The starting design is a helical minibinder of 63 residues with no dependable modelled position on its target, the tRNA threonylcarbamoyladenosine biosynthesis protein TsaE from Eubacteriaceae. Every structure and binding outcome here is computed from a model of the interface, not measured.

Target sequence: MIEKKWESASPEQTLAIGQKIGQALQGASGLIFLTGDLGAGKTKLTQGIVSGLGIDADVTSPTFALINEYGPDAAAVHMDLYRLEDYEELQEIGFEDYLDDGRLILCEWPDLLEDEGFAPILRIDLRRDDAKGETARRITALCEDDSAAERIAAIENKNA

Starting design: QSDSYYVSLLFRAVRAARRSGRDVAETALAAYEEIVENNPDLSPELLARLRRVLYLIERNAPR

The predicted pose of the binder on its target:
Amino acid sequence: MIEKKWESASPEQTLAIGQKIGQALQGASGLIFLTGDLGAGKTKLTQGIVSGLGIDADVTSPTFALINEYGPDAAAVHMDLYRLEDYEELQEIGFEDYLDDGRLILCEWPDLLEDEGFAPILRIDLRRDDAKGETARRITALCEDDSAAERIAAIENKNA
Amino acid sequence: QSDSYYVSLLFRAVRAARRSGRDVAETALAAYEEIVENNPDLSPELLARLRRVLYLIERNAPR
Repeated sequence: MIEKKWESASPEQTLAIGQKIGQALQGASGLIFLTGDLGAGKTKLTQGIVSGLGIDADVTSPTFALINEYGPDAAAVHMDLYRLEDYEELQEIGFEDYLDDGRLILCEWPDLLEDEGFAPILRIDLRRDDAKGETARRITALCEDDSAAERIAAIENKNA
Repeated sequence: QSDSYYVSLLFRAVRAARRSGRDVAETALAAYEEIVENNPDLSPELLARLRRVLYLIERNAPR
């Protein structure tokens, strides 16, 4: 188990932290679970991750689109499961195919996947840190997956 | 082409609609109609799945 923690004072710092994570995940496949406070900056972090993967894309929240594909051949897939009612609906929109095809899937509101027993290669939690300011955030990355552990261990804990 | 490829086409249309400010549900429906027109041999099961995906898109769309 590898744990990394950051404090972010701004959306720009959140983006930069995401870039470090994305750089570490270049070439990886599997699930990334994104959790945390509503409005804490999960989309900004995802923009950083997608950028760090080397994908030039305009990352937007998938809340109302369900799925956003980024990069050639959907190299990164960004999902929001909040409004899905059960796993069958997740199957209908193609989740298992993205996973079987070796895509990197960034999943917001992953409860349905956790309930079905899916394990992520990385869990990222974003929380407001209002005591330190309106734009202050705490970001925690937890890796319990042996295949990703070396990648995550190499990430520096401080904002650059 | 796999069944999920056609599902992916619907989501690509939705993403394009959101980027351009077009109506998401209308754009997804238009993409579905184009898929059907250009692929007359799709199974009834795939067509039903695409309609269910359209429903999920509409239910999830703003407004």

Each round alters the working design, the best one so far.

## Round 1: N60Y

Up, down, or flat: predicted binding after N60Y?

Prediction: Down. A large aromatic ring replaces a small amide in binder helix 3. Neither version docks reliably, so contacts cannot explain the drop.

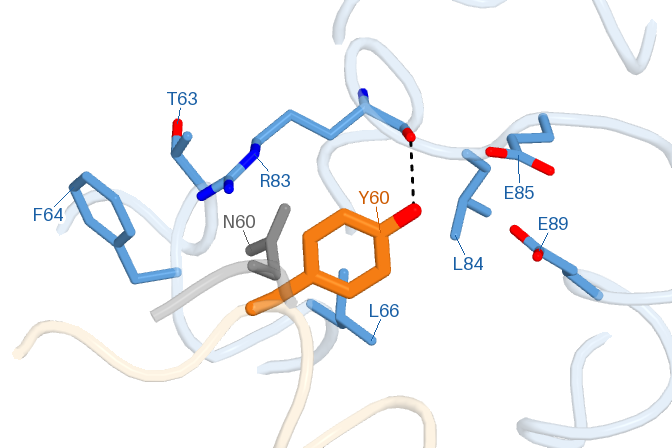
N60Y near target Phe64 and Leu66, with the old side chain gray, the new one orange and target residues blue. Each close-up shows one of several predicted models, with close polar atoms joined by dashes; the description keeps to bonds found in a majority of the models.

## Round 2: S8P/R49K/A61S

Is modelled binding increased, decreased, or unchanged by S8P/R49K/A61S?

Prediction: Decreased. The binder still finds no settled position. Proline may disturb its first helix, but that effect cannot be separated from the other changes.

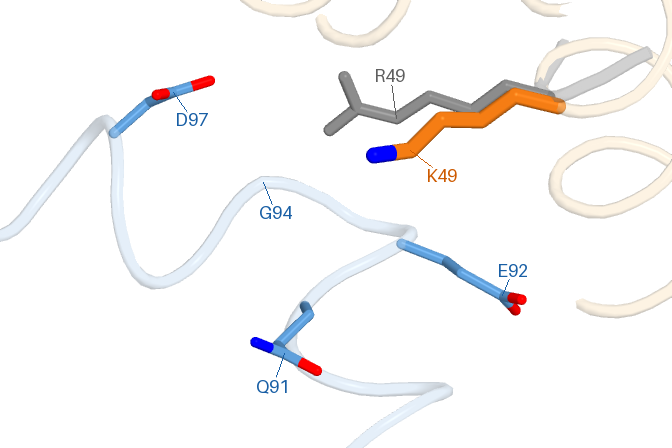
R49K near target Gln91, Glu92 and Asp97.

## Round 3: L56P

True or false: L56P is expected to strengthen binding.

Prediction: False; binding gets weaker. Placement remains uncertain. Proline lacks the backbone hydrogen that a helix uses for bonding, so it plausibly distorts binder helix 3.

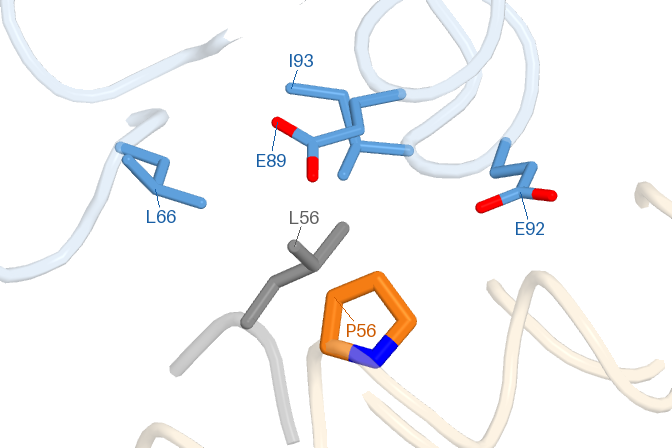
L56P near target Glu89 and Ile93.

## Round 4: R52Q

Up, down, or flat: computed binding after R52Q?

Prediction: Down. Binder helix 3 loses a positive charge, with no trustworthy contacts to show why that matters. The starting sequence remains the working design.

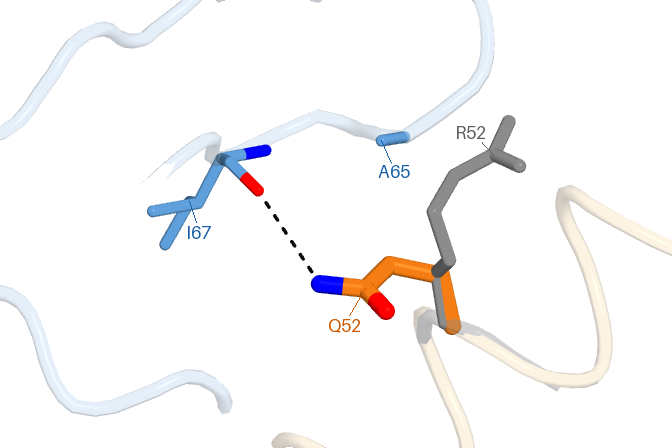
R52Q near target Ala65 and Ile67, with the old binder laid onto the new pose.

## Round 5: S8Q

Is predicted binding increased, decreased, or unchanged by S8Q?

Prediction: Increased. The binder now takes a defined position, with Gln8 in helix 1 grazing target Glu69 and Tyr98. Such light contact hardly explains the gain, though glutamine's longer reach and stronger helix preference may help. S8Q is kept.

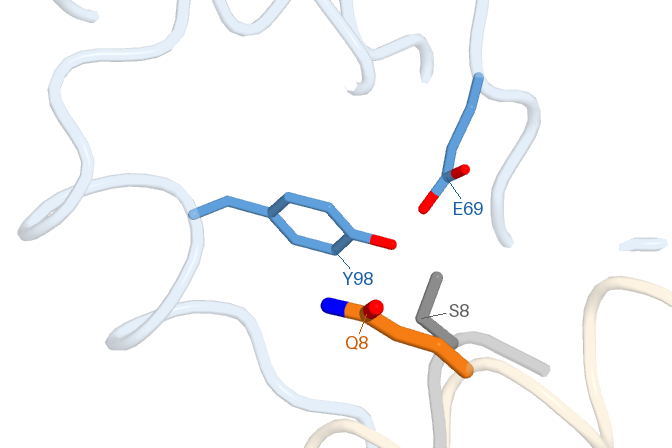
S8Q near target Glu69 and Tyr98.

## Round 6: F11Q/R15K/A61L

True or false: F11Q/R15K/A61L strengthens modelled binding.

Prediction: False; binding weakens. In the working design, binder Phe11 rests against target Leu66, Ile67 and Ile93, binder Arg15 pairs with target Glu69, and binder Ala61 brushes target Phe64. The variant loses its defined position. Polar glutamine on a hydrophobic patch is a likely cause, though untested alone.

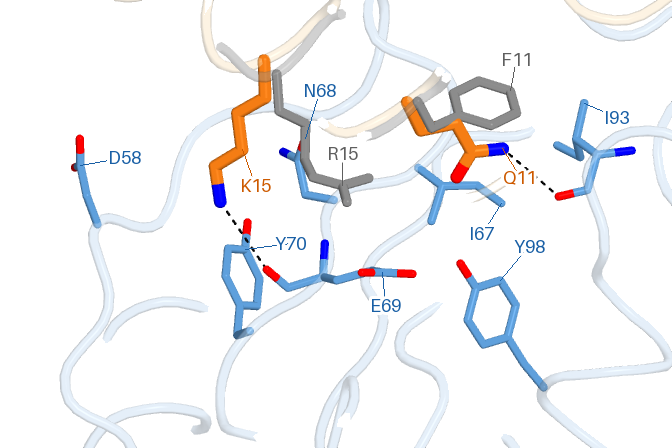
F11Q/R15K near target Ile67, Glu69 and Ile93.

## Round 7: F11T/R52Y/R59N

Up, down, or flat: expected binding after F11T/R52Y/R59N?

Prediction: Down, sharply. The binder gives up the Phe11 ring and the charges behind its salt bridges from Arg52 to target Glu92 and from Arg59 to target Glu85 and Glu89. It no longer docks reliably, and any of these losses could contribute.

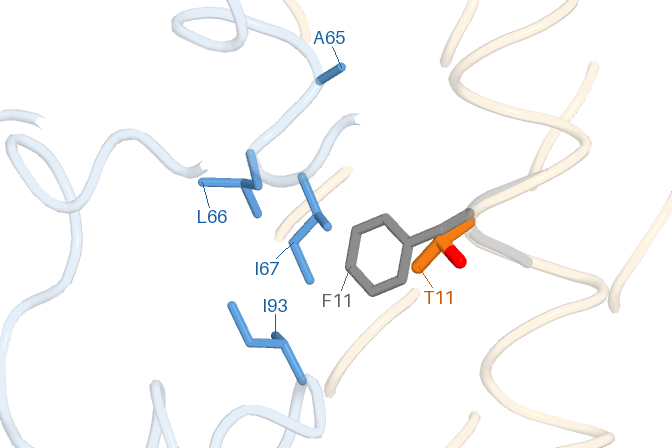
F11T near target Leu66, Ile67 and Ile93, with the variant laid onto the earlier pose.

## Round 8: N60Y

With Gln8 in the binder, is computed binding increased, decreased, or unchanged by N60Y?

Prediction: Greatly decreased. Binder Asn60 hydrogen-bonds to the backbone of target Thr63 and Phe64 and nestles against Phe64 and Leu66. With tyrosine, placement becomes uncertain, suggesting that the compact amide suits this target loop better.

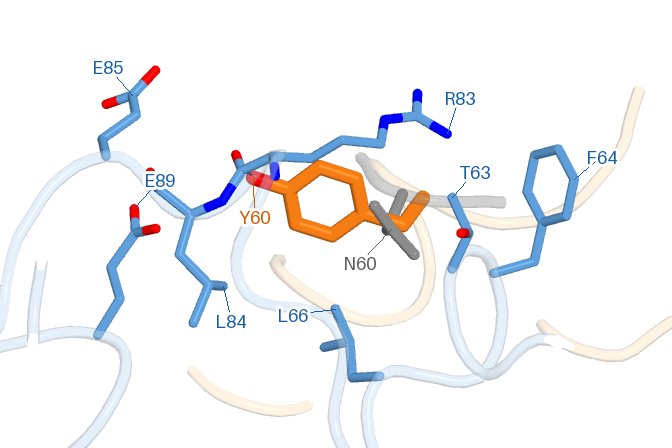
N60Y near target Thr63, Phe64 and Leu66.

## Round 9: R15E/R52I/V53P

True or false: R15E/R52I/V53P is predicted to strengthen binding.

Prediction: False; binding gets much weaker. The binder reverses a charge facing target Glu69, loses a salt bridge to target Glu92, and puts proline in helix 3 where Val53 touched that same glutamate. No clear pose survives. Repulsion, lost pairing and helix distortion are all possible causes.

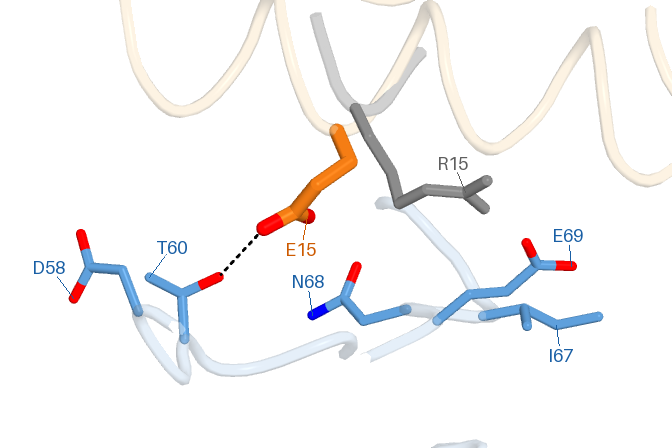
R15E near target Asp58 and Glu69.

## Round 10: R15L

Up, down, or flat: modelled binding after R15L?

Prediction: Flat. Binder Leu15 still touches target Asn68 but lacks arginine's salt bridge to Glu69 and hydrogen bond to the Ile67 backbone. Binder Arg12 takes over the bridge and Gln8 settles against target Tyr98, which may compensate. The working design keeps Arg15.

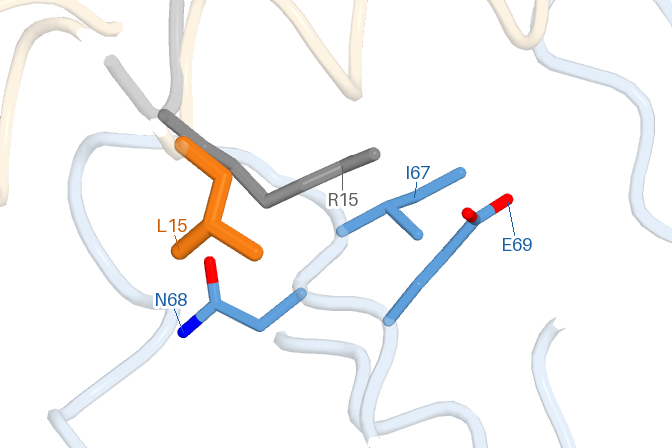
R15L near target Ile67, Asn68 and Glu69.

## Round 11: R15T

Is expected binding increased, decreased, or unchanged by R15T?

Prediction: Essentially unchanged. Binder Thr15 hydrogen-bonds to the backbone of target Glu69, and binder Arg12 again supplies the salt bridge. Among other shifts, binder Asn60 loses its bond to target Phe64. Position 15 appears tolerant, but the change is not kept.

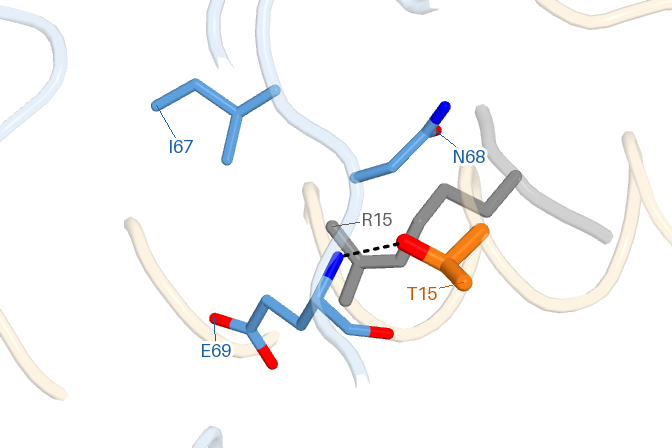
R15T near target Ile67, Asn68 and Glu69.

## Round 12: S4F

True or false: S4F strengthens computed binding.

Prediction: True, binding improves greatly. Early in helix 1, binder Ser4 hydrogen-bonds to target Asp97, whereas phenylalanine lies across target Gly94, Asp97 and Tyr98. Covering that surface probably outweighs the lost bond. Target Glu69 also exchanges its contacts with binder Arg15 for a hydrogen bond from Gln8 and a salt bridge from Arg12. S4F is kept.

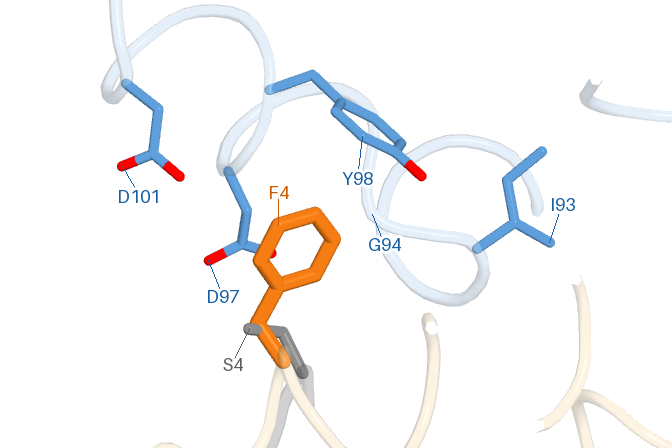
S4F near target Gly94, Asp97 and Tyr98.

## Round 13: Q8M

Up, down, or flat: predicted binding after Q8M?

Prediction: Down, sharply. Binder Met8 only skims target Glu69 and Tyr98, and binder Arg15 loses contact with target Asp58 and Tyr70. Methionine has similar reach to glutamine but cannot donate its hydrogen bond to Glu69, a likely source of the loss.

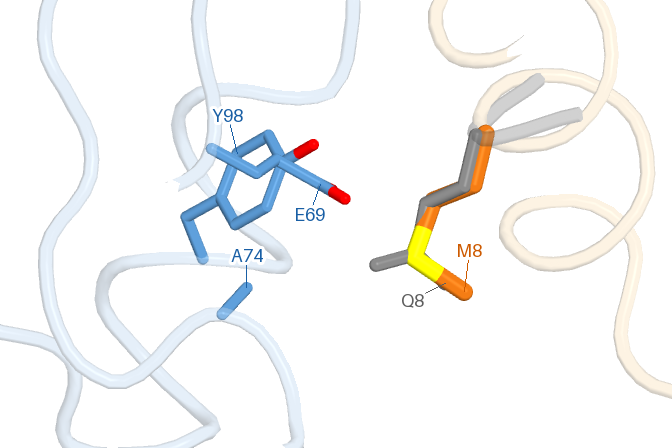
Q8M near target Glu69 and Tyr98.

## Round 14: F11H/R12M/R49K

Is modelled binding increased, decreased, or unchanged by F11H/R12M/R49K?

Prediction: Greatly decreased. Docking becomes unreliable. Binder His11 is more polar than phenylalanine, and Met12 cannot form a salt bridge with target Glu69. Lysine keeps the charge that binder Arg49 offers target Asp97, but may miss its bonds to the backbone of target Gln91 and Glu92. No single change can be blamed.

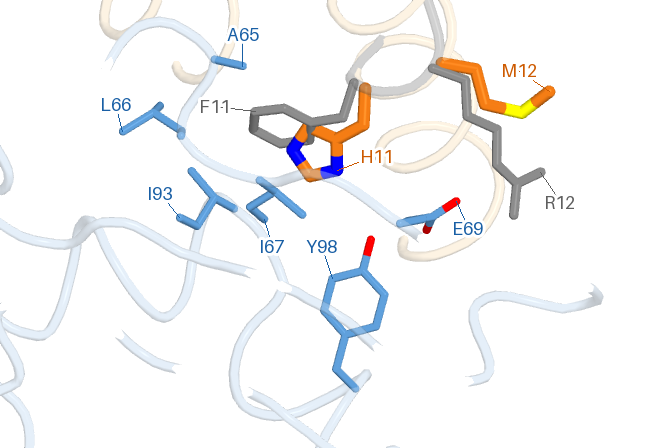
F11H/R12M near target Ile67, Glu69 and Ile93, with the variant laid onto the earlier pose.

## Round 15: R18V/R19E/V24L

True or false: R18V/R19E/V24L is expected to strengthen binding.

Prediction: True, binding improves. Leu24 in binder helix 2 reaches target Phe64, where valine made no lasting contact. Binder Val18, like the arginine before it, brushes target Ala65, while R19E removes a salt bridge to target Asp58. Hydrophobic cover for Phe64 may help, but the gain belongs to the set, and all three are kept.

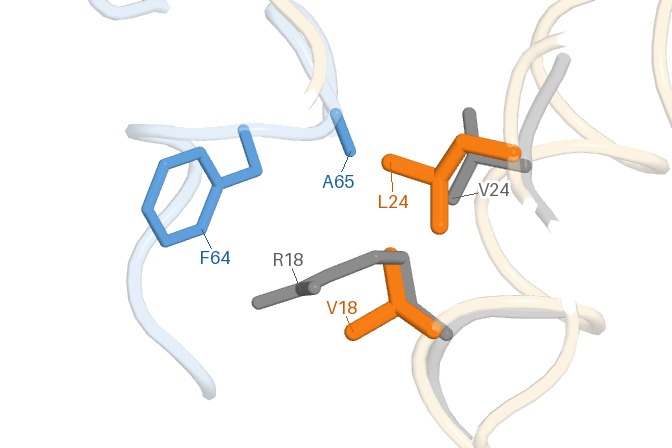
R18V/V24L near target Phe64 and Ala65.

## Round 16: N60Y

Up, down, or flat: computed binding after N60Y in this working design?

Prediction: Down. Binder Tyr60 lies against target Phe64, Leu66 and Arg83 and hydrogen-bonds to the backbone of Asp80, Arg83 and Leu84. Asparagine's bonds to target Thr63 and Phe64 disappear, as does a recently gained bridge from binder Arg49 to target Glu92. Those losses may matter more, but the contacts alone do not explain the drop.

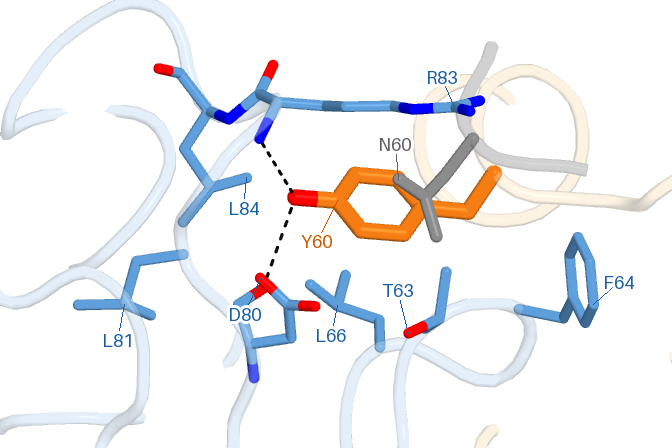
N60Y near target Phe64, Asp80, Arg83 and Leu84.

## Round 17: R15K

Is predicted binding increased, decreased, or unchanged by R15K?

Prediction: Essentially unchanged. Binder Lys15 preserves the charge and the contact with target Asn68 and Tyr70, while its hydrogen bond moves from the backbone of target Asp58 to that of Glu69. The trade looks even, and Arg15 stays.

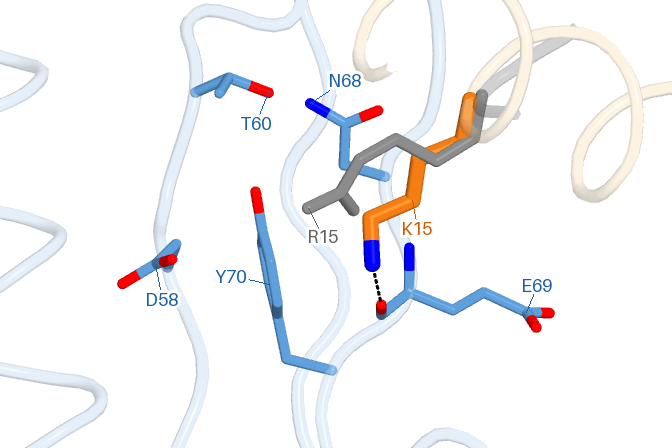
R15K near target Asp58, Asn68, Glu69 and Tyr70.

## Round 18: L56I

True or false: L56I strengthens modelled binding.

Prediction: True, binding improves. Binder Ile56 retains leucine's contact with target Glu89 and adds Ile93, so branching nearer the backbone seems to fit this hydrophobic spot better. Binder Val18 and Asn60 also settle against target Ala65 and Arg83 respectively, although binder Arg15 loses its bond to target Asp58. L56I is kept.

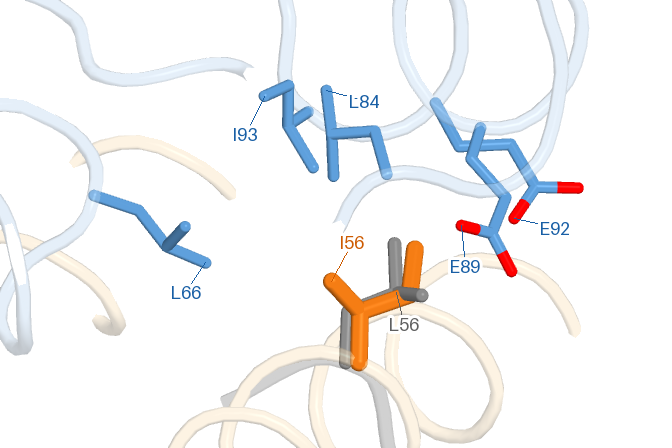
L56I near target Glu89 and Ile93.

## Round 19: Q8L

Up, down, or flat: expected binding after Q8L?

Prediction: Down. Binder Leu8 leans on target Tyr98 but forfeits the hydrogen bond to target Glu69. As with methionine, a nonpolar side chain seems a poor substitute for the amide. Gln8 stays.

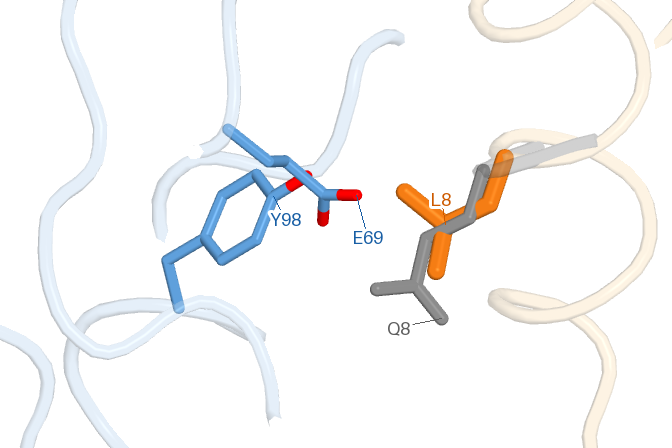
Q8L near target Glu69 and Tyr98.

## What this target wants

The best design carries S4F/S8Q/R18V/R19E/V24L/L56I. It has a confidently modelled interface and is predicted to bind far better than the start.

Final design: QSDFYYVQLLFRAVRAAVESGRDLAETALAAYEEIVENNPDLSPELLARLRRVLYIIERNAPR

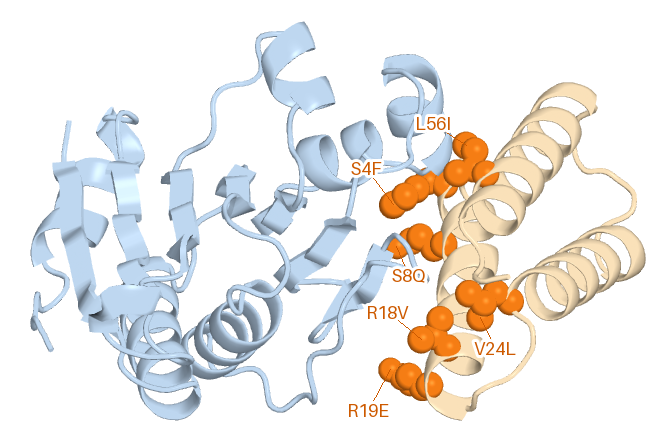
The final complex, with the target pale blue, the binder pale orange and side chains that differ from the start as orange spheres.

The predictions favor a hydrophobic center edged by polar and positive side chains. On binder helix 1, they favor phenylalanine at position 4 against target Gly94 and Tyr98, and glutamine at 8 to bond with target Glu69. On helix 3, they favor isoleucine at 56 beside target Ile93 and compact asparagine at 60 against the backbone of target Thr63 and Phe64.

Other preferences rest mainly on contacts and combined changes. Binder Phe11 covers target Leu66, Ile67 and Ile93, while binder Val18 and Leu24 cover target Phe64. Binder arginines at 12, 49, 52 and 59 meet the acidic target residues Glu69, Asp97, Glu92, and Glu85 with Glu89, respectively. Binder position 15 is more forgiving, accepting leucine, threonine or lysine.

The predictions argue against giving the binder tyrosine at 60 or nonpolar residues at 8. Less directly, they also disfavor polar residues at 11, prolines within the helices, and removing the helix 3 arginines that face this acidic surface.